Designing a minibinder for an Erythrobacter Rossmann fold protein

How can a small helical protein grip a surface that mixes charged side chains, greasy patches and exposed loop backbone? Each needs a different partner, and polar groups must recover the hydrogen bonds they give up with water. That is the problem at this site on a Rossmann fold domain-containing protein from Erythrobacter sp.

Target: MALAQYQVSELPESPLEASAAFFAEHLDAARSVACGGDLLIILPSAGPDHAEWRQAVARDMARDAAPSRVNVIGAGDQAQKETLIRYLADAKGVTGHYSQTND

Starting binder, 63 residues: GKIISLEEYKEENKEEFKDNFKKYKEYFGVDKMTEKEKEELKRNLEDSLETAYEGQVKYELQQ

The two are predicted to dock like this:
């Protein structure tokens, strides 16, 4: 089964504003996609100060959408992004994970 | 009922865990990973398995 992708093009720079914007603008749509199957949420590249809220989103959405898998990546490098997408589509037990590619 | 322990869930899914670890090494190159990176991968996959268990329990309670 192909892995659905939900791409977010822009988020505010601060972690508090970015997480608030994600929940306000994207959560309901992402949850709807996850109801239909496994989901990868693709967020803009961000520094380590965003990791905690992004990891929490991944874990909470994975728990909520089970048995659908939900994973999150911060997308910098295109080649690394493409490899992660292929891995996450193939690795059927992996859920609730957040990783950030290099820039 | 339908609710099993985390330990039982881990045992039922241990081959999948091994497969996910193997696939990561194939996609990302095991020969290029430090021992620190390998341990971090193992920890990340263990966290994933526990999250999956929590999701399964929640799903079963809703049925």
């Amino acid at each position: 089964m192909a892995l659905a992708q939900y791409q977010v093009s822009e988020l505010p720079e601060s972690p508090l504003e970015a997480s608030a914007a994600f929940f306000a603008e994207h959560l309901d749509a992402a949850r709807s996609v996850a109801c239909g199957g496994d989901l990868l949420i693709i967020l803009p590249s961000a520094g380590p100060d965003h990791a905690e809220w992004r990891q929490a989103v991944a874990r909470d959405m994975a728990r909520d959408a089970a048995p659908s898998r939900v994973n999150v990546i911060g997308a910098g490098d295109q080649a690394q992004k493409e490899t992660l997408i292929r891995y996450l589509a193939d690795a059927k037990g992996v859920t609730g994970h957040y990783s950030q590619t290099n820039d | 009922g339908k609710i099993i322990s985390l330990e039982e869930y881990k045992e039922e899914n241990k081959e999948e865990f091994k497969d996910n670890f193997k696939k990561y090494k194939e996609y990302f190159g095991v020969d290029k990973m430090t021992e620190k990176e390998k341990e971090e991968l193992k920890r990340n996959l263990e966290d994933s398995l526990e999250t999956a268990y929590e999701g399964q329990v929640k799903y079963e309670l809703q049925q």

All structures and effects reported here are computed, not measured. Each candidate makes several substitutions in the parent, the best binder so far, so its outcome belongs to the whole set.

Candidate 1. L45->Y, S48->A and E54->A bring a large decrease in predicted binding. No reliable pose emerges. In the parent's second helix, S48 hydrogen-bonds to the backbone of target G93 and T95, and E54 forms a salt bridge with target R63. Alanine can do neither.

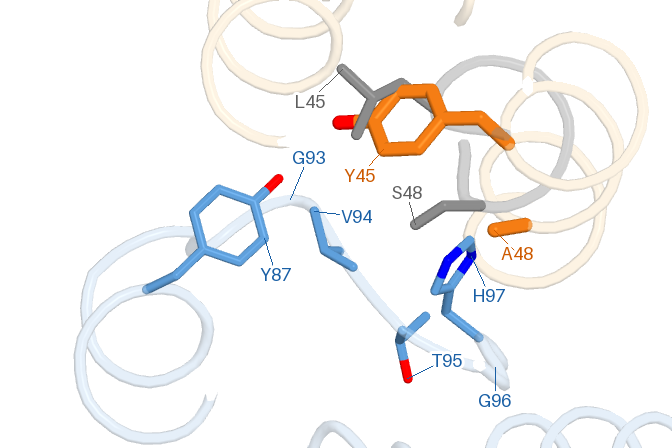
S48->A and L45->Y near target Y87 and G93 through H97, with old side chains gray, new ones orange and target residues blue. Throughout, dashed lines are the polar contacts of just the one model drawn; the text follows the consensus of the predictions, so the two can differ.

Candidate 2. With F28->L, N44->Y and Y59->F, predicted affinity is far lower than the parent's. Binder positions 44 and 59 keep their partners. On the first helix, leucine at 28 still meets target T83 and L84 but loses Y87, suggesting that the aromatic ring's reach matters.

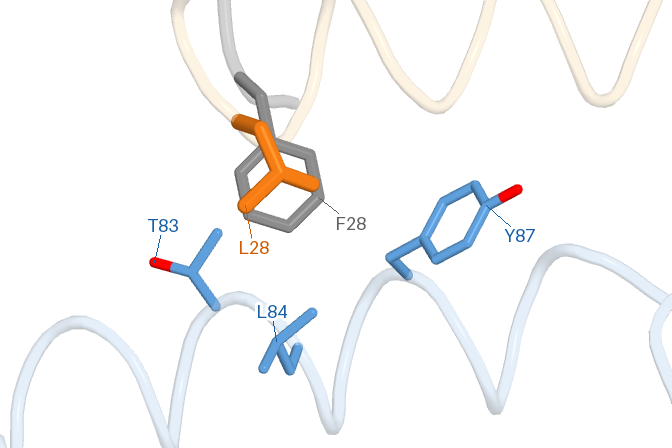
F28->L beside target T83, L84 and Y87.

Candidate 3. For Y27->K, F28->P, E54->P and Y59->S, modelled affinity falls sharply. The model cannot place this binder confidently. Three contacting rings disappear, including Y27, which lies against target T83, R86, Y87 and D90. Each helix also receives a proline, which may disrupt its backbone hydrogen bonds.

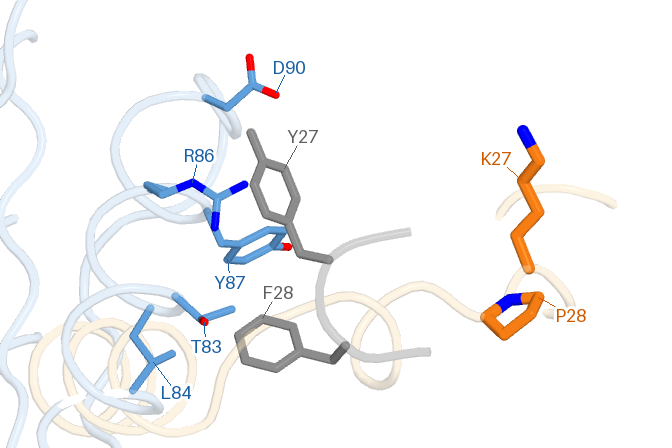
Y27->K and F28->P, overlaid on the earlier pose, with target T83, L84, R86, Y87 and D90.

Candidate 4. The L41->I, S48->D and Q62->R variant is predicted to be a stronger binder. D48 trades serine's backbone bonds for a hydrogen bond and packing with target H97, a natural partner for a carboxylate. R62 reaches the backbone of target D64 and A66, where glutamine had no steady contact. I41 makes none either, so the two polar changes are the likelier contributors. This becomes the parent.

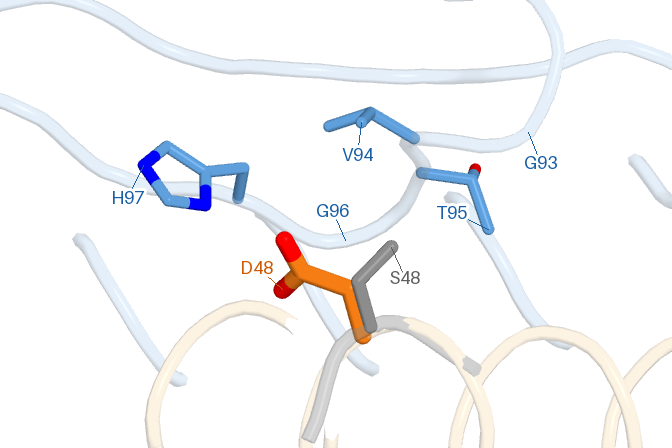
S48->D beside target G93 through H97.

Candidate 5. The computed effect of F28->Y, D47->N and T51->S is a large reduction in binding. With no trustworthy pose, only the parent offers clues. Neutral asparagine cannot keep D47's salt bridge to target R59, serine lacks the methyl of T51, which rests against that arginine, and tyrosine adds a hydroxyl to a closely packed ring.

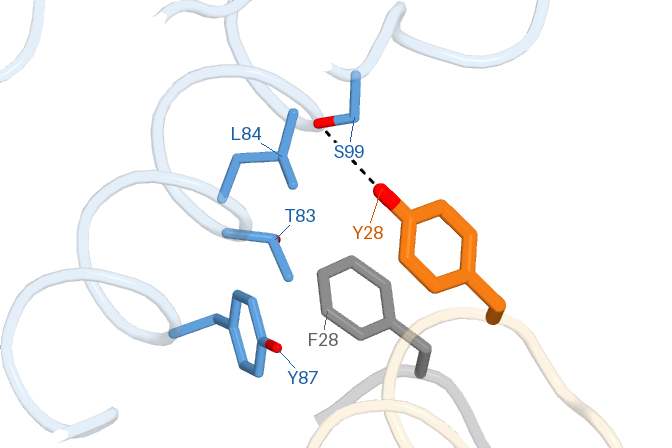
F28->Y with target T83, L84, Y87 and S99.

Candidate 6. K23->I, F28->L and L45->E cause a steep decrease in predicted binding. Isoleucine still touches target Y87 but gives up lysine's salt bridge and backbone hydrogen bond with target D90. L28 keeps only target L84 of its three partners, and its new backbone bond to target N102 apparently cannot compensate.

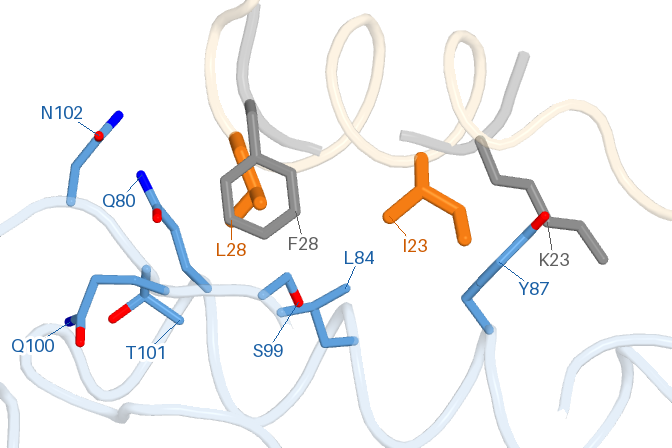
F28->L and K23->I, with the old binder overlaid on the new pose, near target Q80, L84, Y87 and S99 through N102.

Candidate 7. With G55->A, K58->P and Y59->I, expected affinity is much lower. A55 gains packing on target A62 and R63, but proline removes the salt bridge to target D64, and isoleucine loses tyrosine's contact with target A66 and P67. Binder R62 also ends up near target R63, a potentially repulsive pairing.

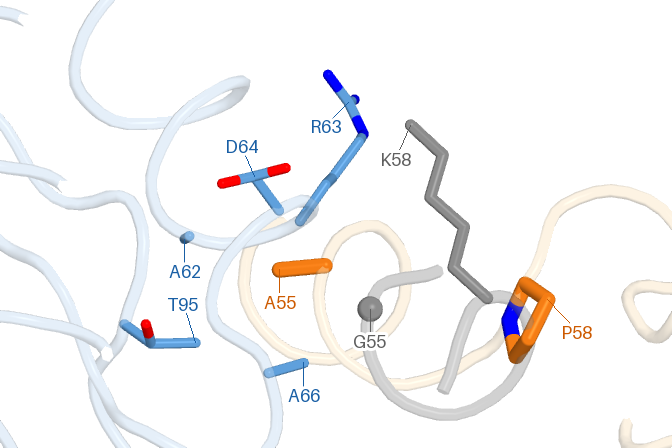
G55->A and K58->P near target A62, R63, D64, A66 and T95.

Candidate 8. For E16->D, D47->E, Q56->L and R62->K, predicted affinity drops a long way. E47 keeps the salt bridge to target R59, and L56 picks up target P67. However, the shorter D16 leaves target G93, K62 loses arginine's backbone bonds, and binder K58 parts from target D64. Preserving charge need not preserve reach or geometry.

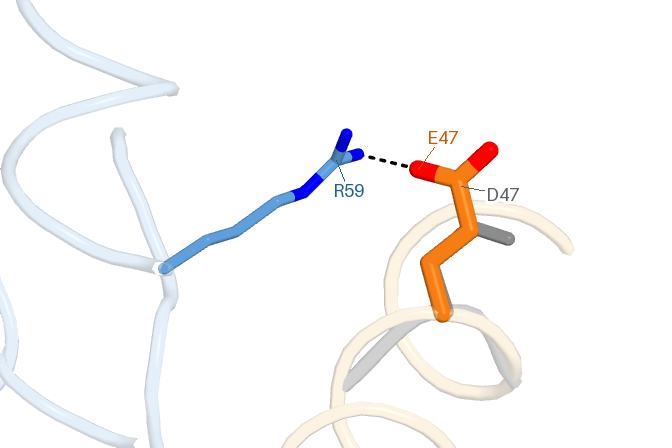
D47->E beside target R59.

Candidate 9. The N20->R, Y24->K and T51->V variant is modelled as a much weaker binder. R20 hydrogen-bonds to the backbone of target G93, but this position's backbone bond to target Y87 is gone. K24 still touches Y87, though a flexible chain may cover it less well than a ring. V51 stays on target R59.

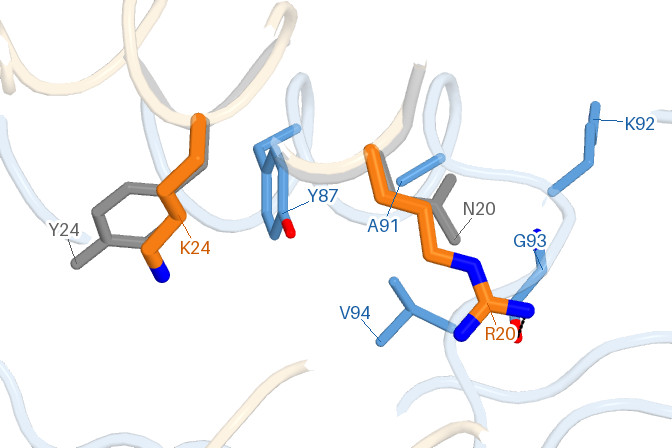
N20->R and Y24->K near target Y87 and A91 through V94.

Candidate 10. The predicted effect of E16->R, Y27->F and E54->G is a severe reduction in binding. No dependable pose is found. Phenylalanine lacks the hydroxyl that bonds to target D90, while glycine removes the salt bridge to target R63 and may loosen the helix.

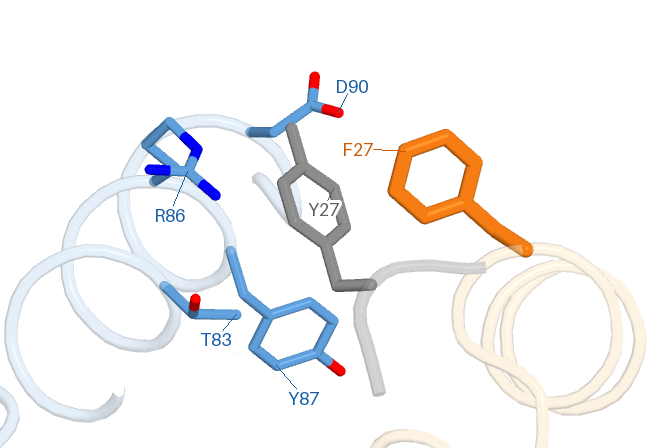
Y27->F, overlaid on the earlier pose, with target T83, R86, Y87 and D90.

Candidate 11. E16->A, Y27->D and T51->V give a large decrease in computed binding. V51 adds contact with target T95, but D27 only grazes a patch that tyrosine covered broadly. It also brings negative charge toward target D90, whose salt bridge with binder K23 disappears.

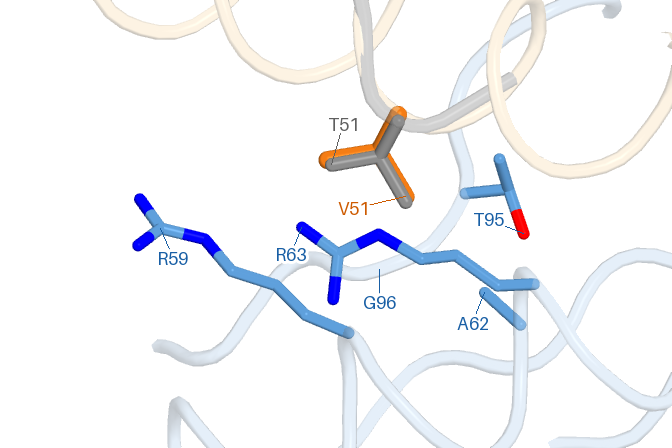
T51->V among target R59, A62, R63, T95 and G96.

Candidate 12. With Y24->E, K58->G and R62->N, predicted affinity is far lower. E24 gains a hydrogen bond to target Y87, but G58 and N62 make no steady contact. Losing both long, positive side chains around target D64 plausibly outweighs that gain.

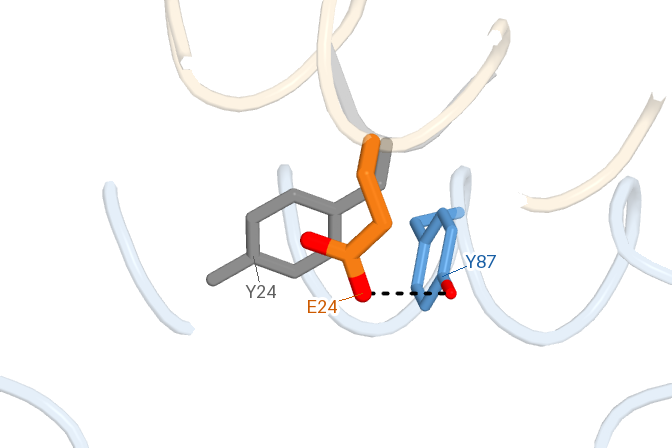
Y24->E beside target Y87.

Candidate 13. For Y24->F, N44->L, T51->V and Y59->H, modelled affinity falls steeply. All four positions keep their partners, including F24 on target Y87 and H59 on target A66 and P67. The contacts do not explain this result.

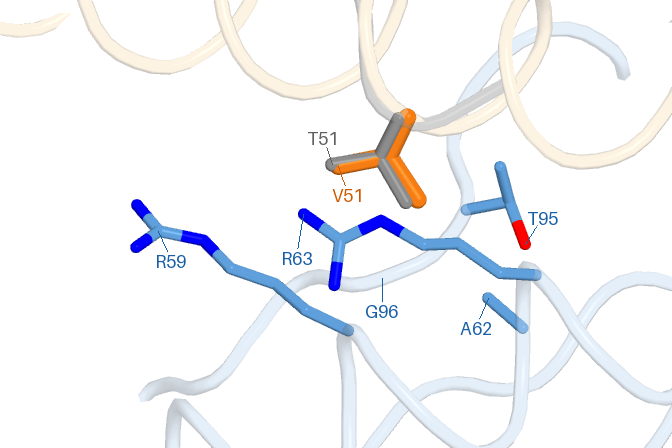
T51->V with target R59, A62, R63, T95 and G96.

Candidate 14. The N20->D, Y27->F and R62->I variant is predicted to bind much more weakly. D20 adds hydrogen bonds to the backbone of target K92 and G93. F27 keeps its packing but loses the bond to target D90, as does binder K23's salt bridge, and I62 cannot replace arginine's backbone bonds. These losses may mask a useful substitution.

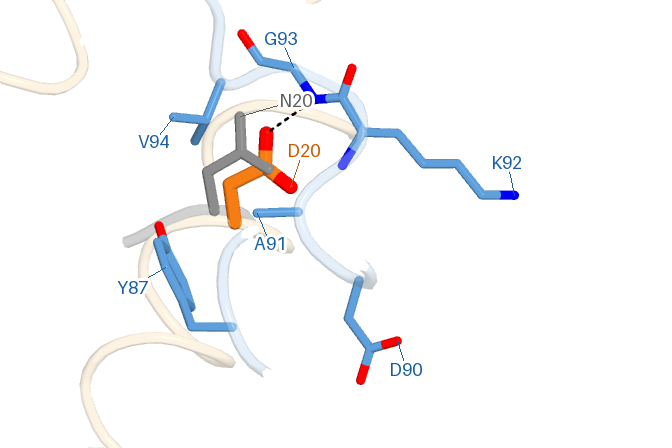
N20->D near target Y87 and D90 through V94.

Candidate 15. The expected effect of E16->Q, Y24->K, D48->P and Q56->Y is a large reduction in binding. Q16 gains a backbone bond to target G93, while Y56 only brushes target A66. P48 still touches target H97 but cannot hydrogen-bond to it, and may bend the helix. The ring at binder position 24 is also gone.

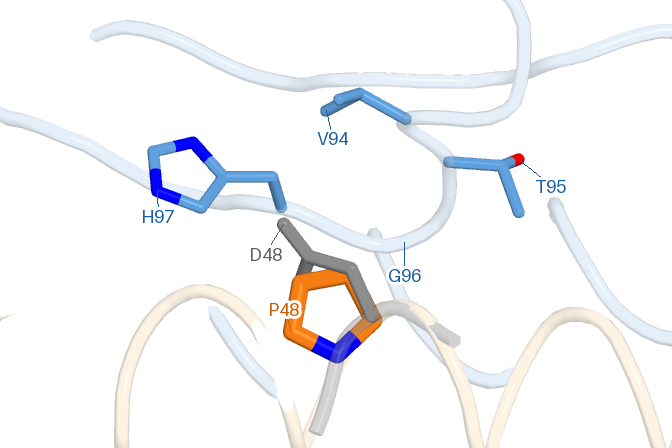
D48->P beside target V94 through H97.

Candidate 16. N20->D, E35->K, N44->E and T51->V yield an increase in predicted binding. D20 again bonds to the backbone of target K92 and G93, this time with binder Y27 and R62 intact. A carboxylate suits a loop's backbone NH groups. E44 packs more fully on target H97, V51 stays on target R59, and K35 has no steady contact. All four carry forward in the new parent.

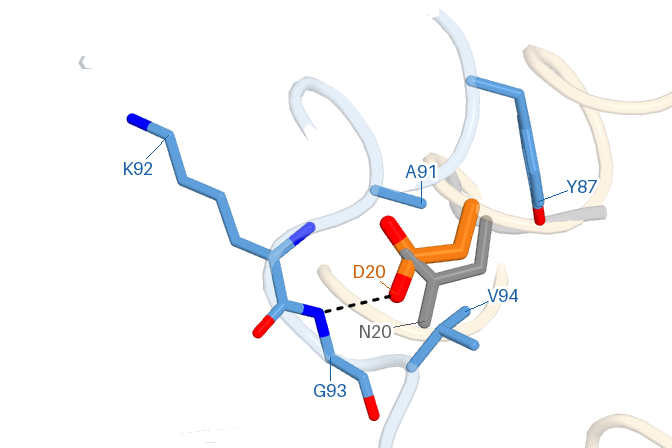
N20->D beside target Y87 and A91 through V94.

Candidate 17. With F28->H, L45->M, V51->P and Q56->N, predicted affinity is much lower. The pose is too uncertain to read. Histidine puts a polar ring where phenylalanine met target T83, L84 and Y87, and proline may distort the helix facing target R59.

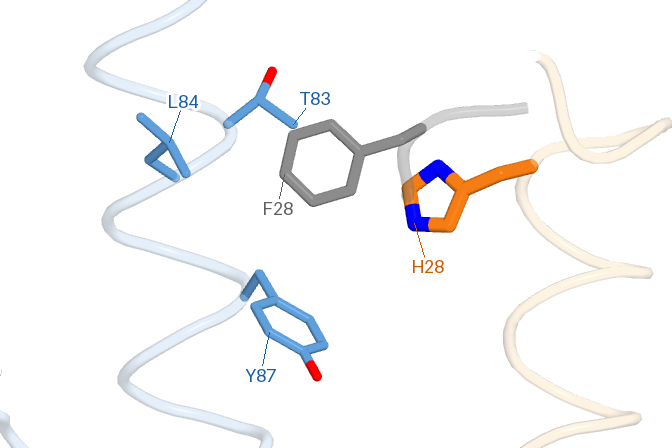
F28->H, overlaid on the earlier pose, with target T83, L84 and Y87.

Candidate 18. For D20->N, I41->L and D48->S, computed affinity falls, though less drastically. N20 loses the bonds to target K92 and G93, and S48 leaves target H97 for the backbone of T95. Binder E44 picks up a hydrogen bond to H97, apparently not enough. Reverting these three positions together supports the two aspartates without separating their contributions.

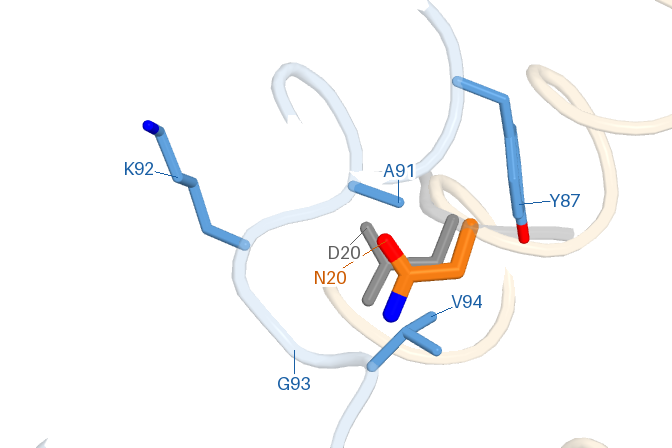
D20->N beside target Y87 and A91 through V94.

The best design is candidate 16, which carries the substitutions of candidate 4 along with its own. It has a confidently modelled interface and is predicted to bind far better than the start.

Final binder: GKIISLEEYKEENKEEFKDDFKKYKEYFGVDKMTKKEKEEIKRELEDDLEVAYEGQVKYELRQ

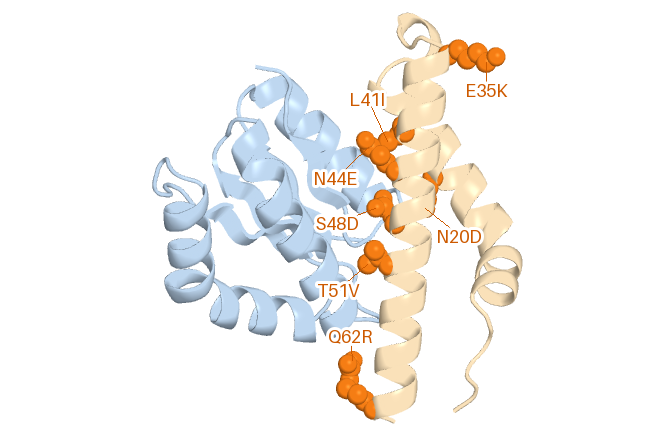
The final complex, with the target pale blue, the binder pale orange and side chains that differ from the start as orange spheres.

What does this target want? On the binder's first helix, the predictions favor aromatic Y24, Y27 and F28 around target Y87, with K23 and the Y27 hydroxyl engaging target D90. They also favor aspartate at binder position 20, facing the backbone of target K92 and G93, with E16 long enough to reach the same loop.

On the second helix, the favored pattern is acidic E44 and D48 at target H97, a compact V51 against target R59, and E54 and K58 pairing with target R63 and D64. Binder Y59 covers target A66 and P67, while R62 bonds to the nearby backbone.

The predictions argue against prolines in these helices, replacing the contacting rings, and shortening the charged side chains that reach the target. Because substitutions always come in groups, these preferences are inferences, but they repeatedly suggest that a new contact is worth little when established ones are lost along the way.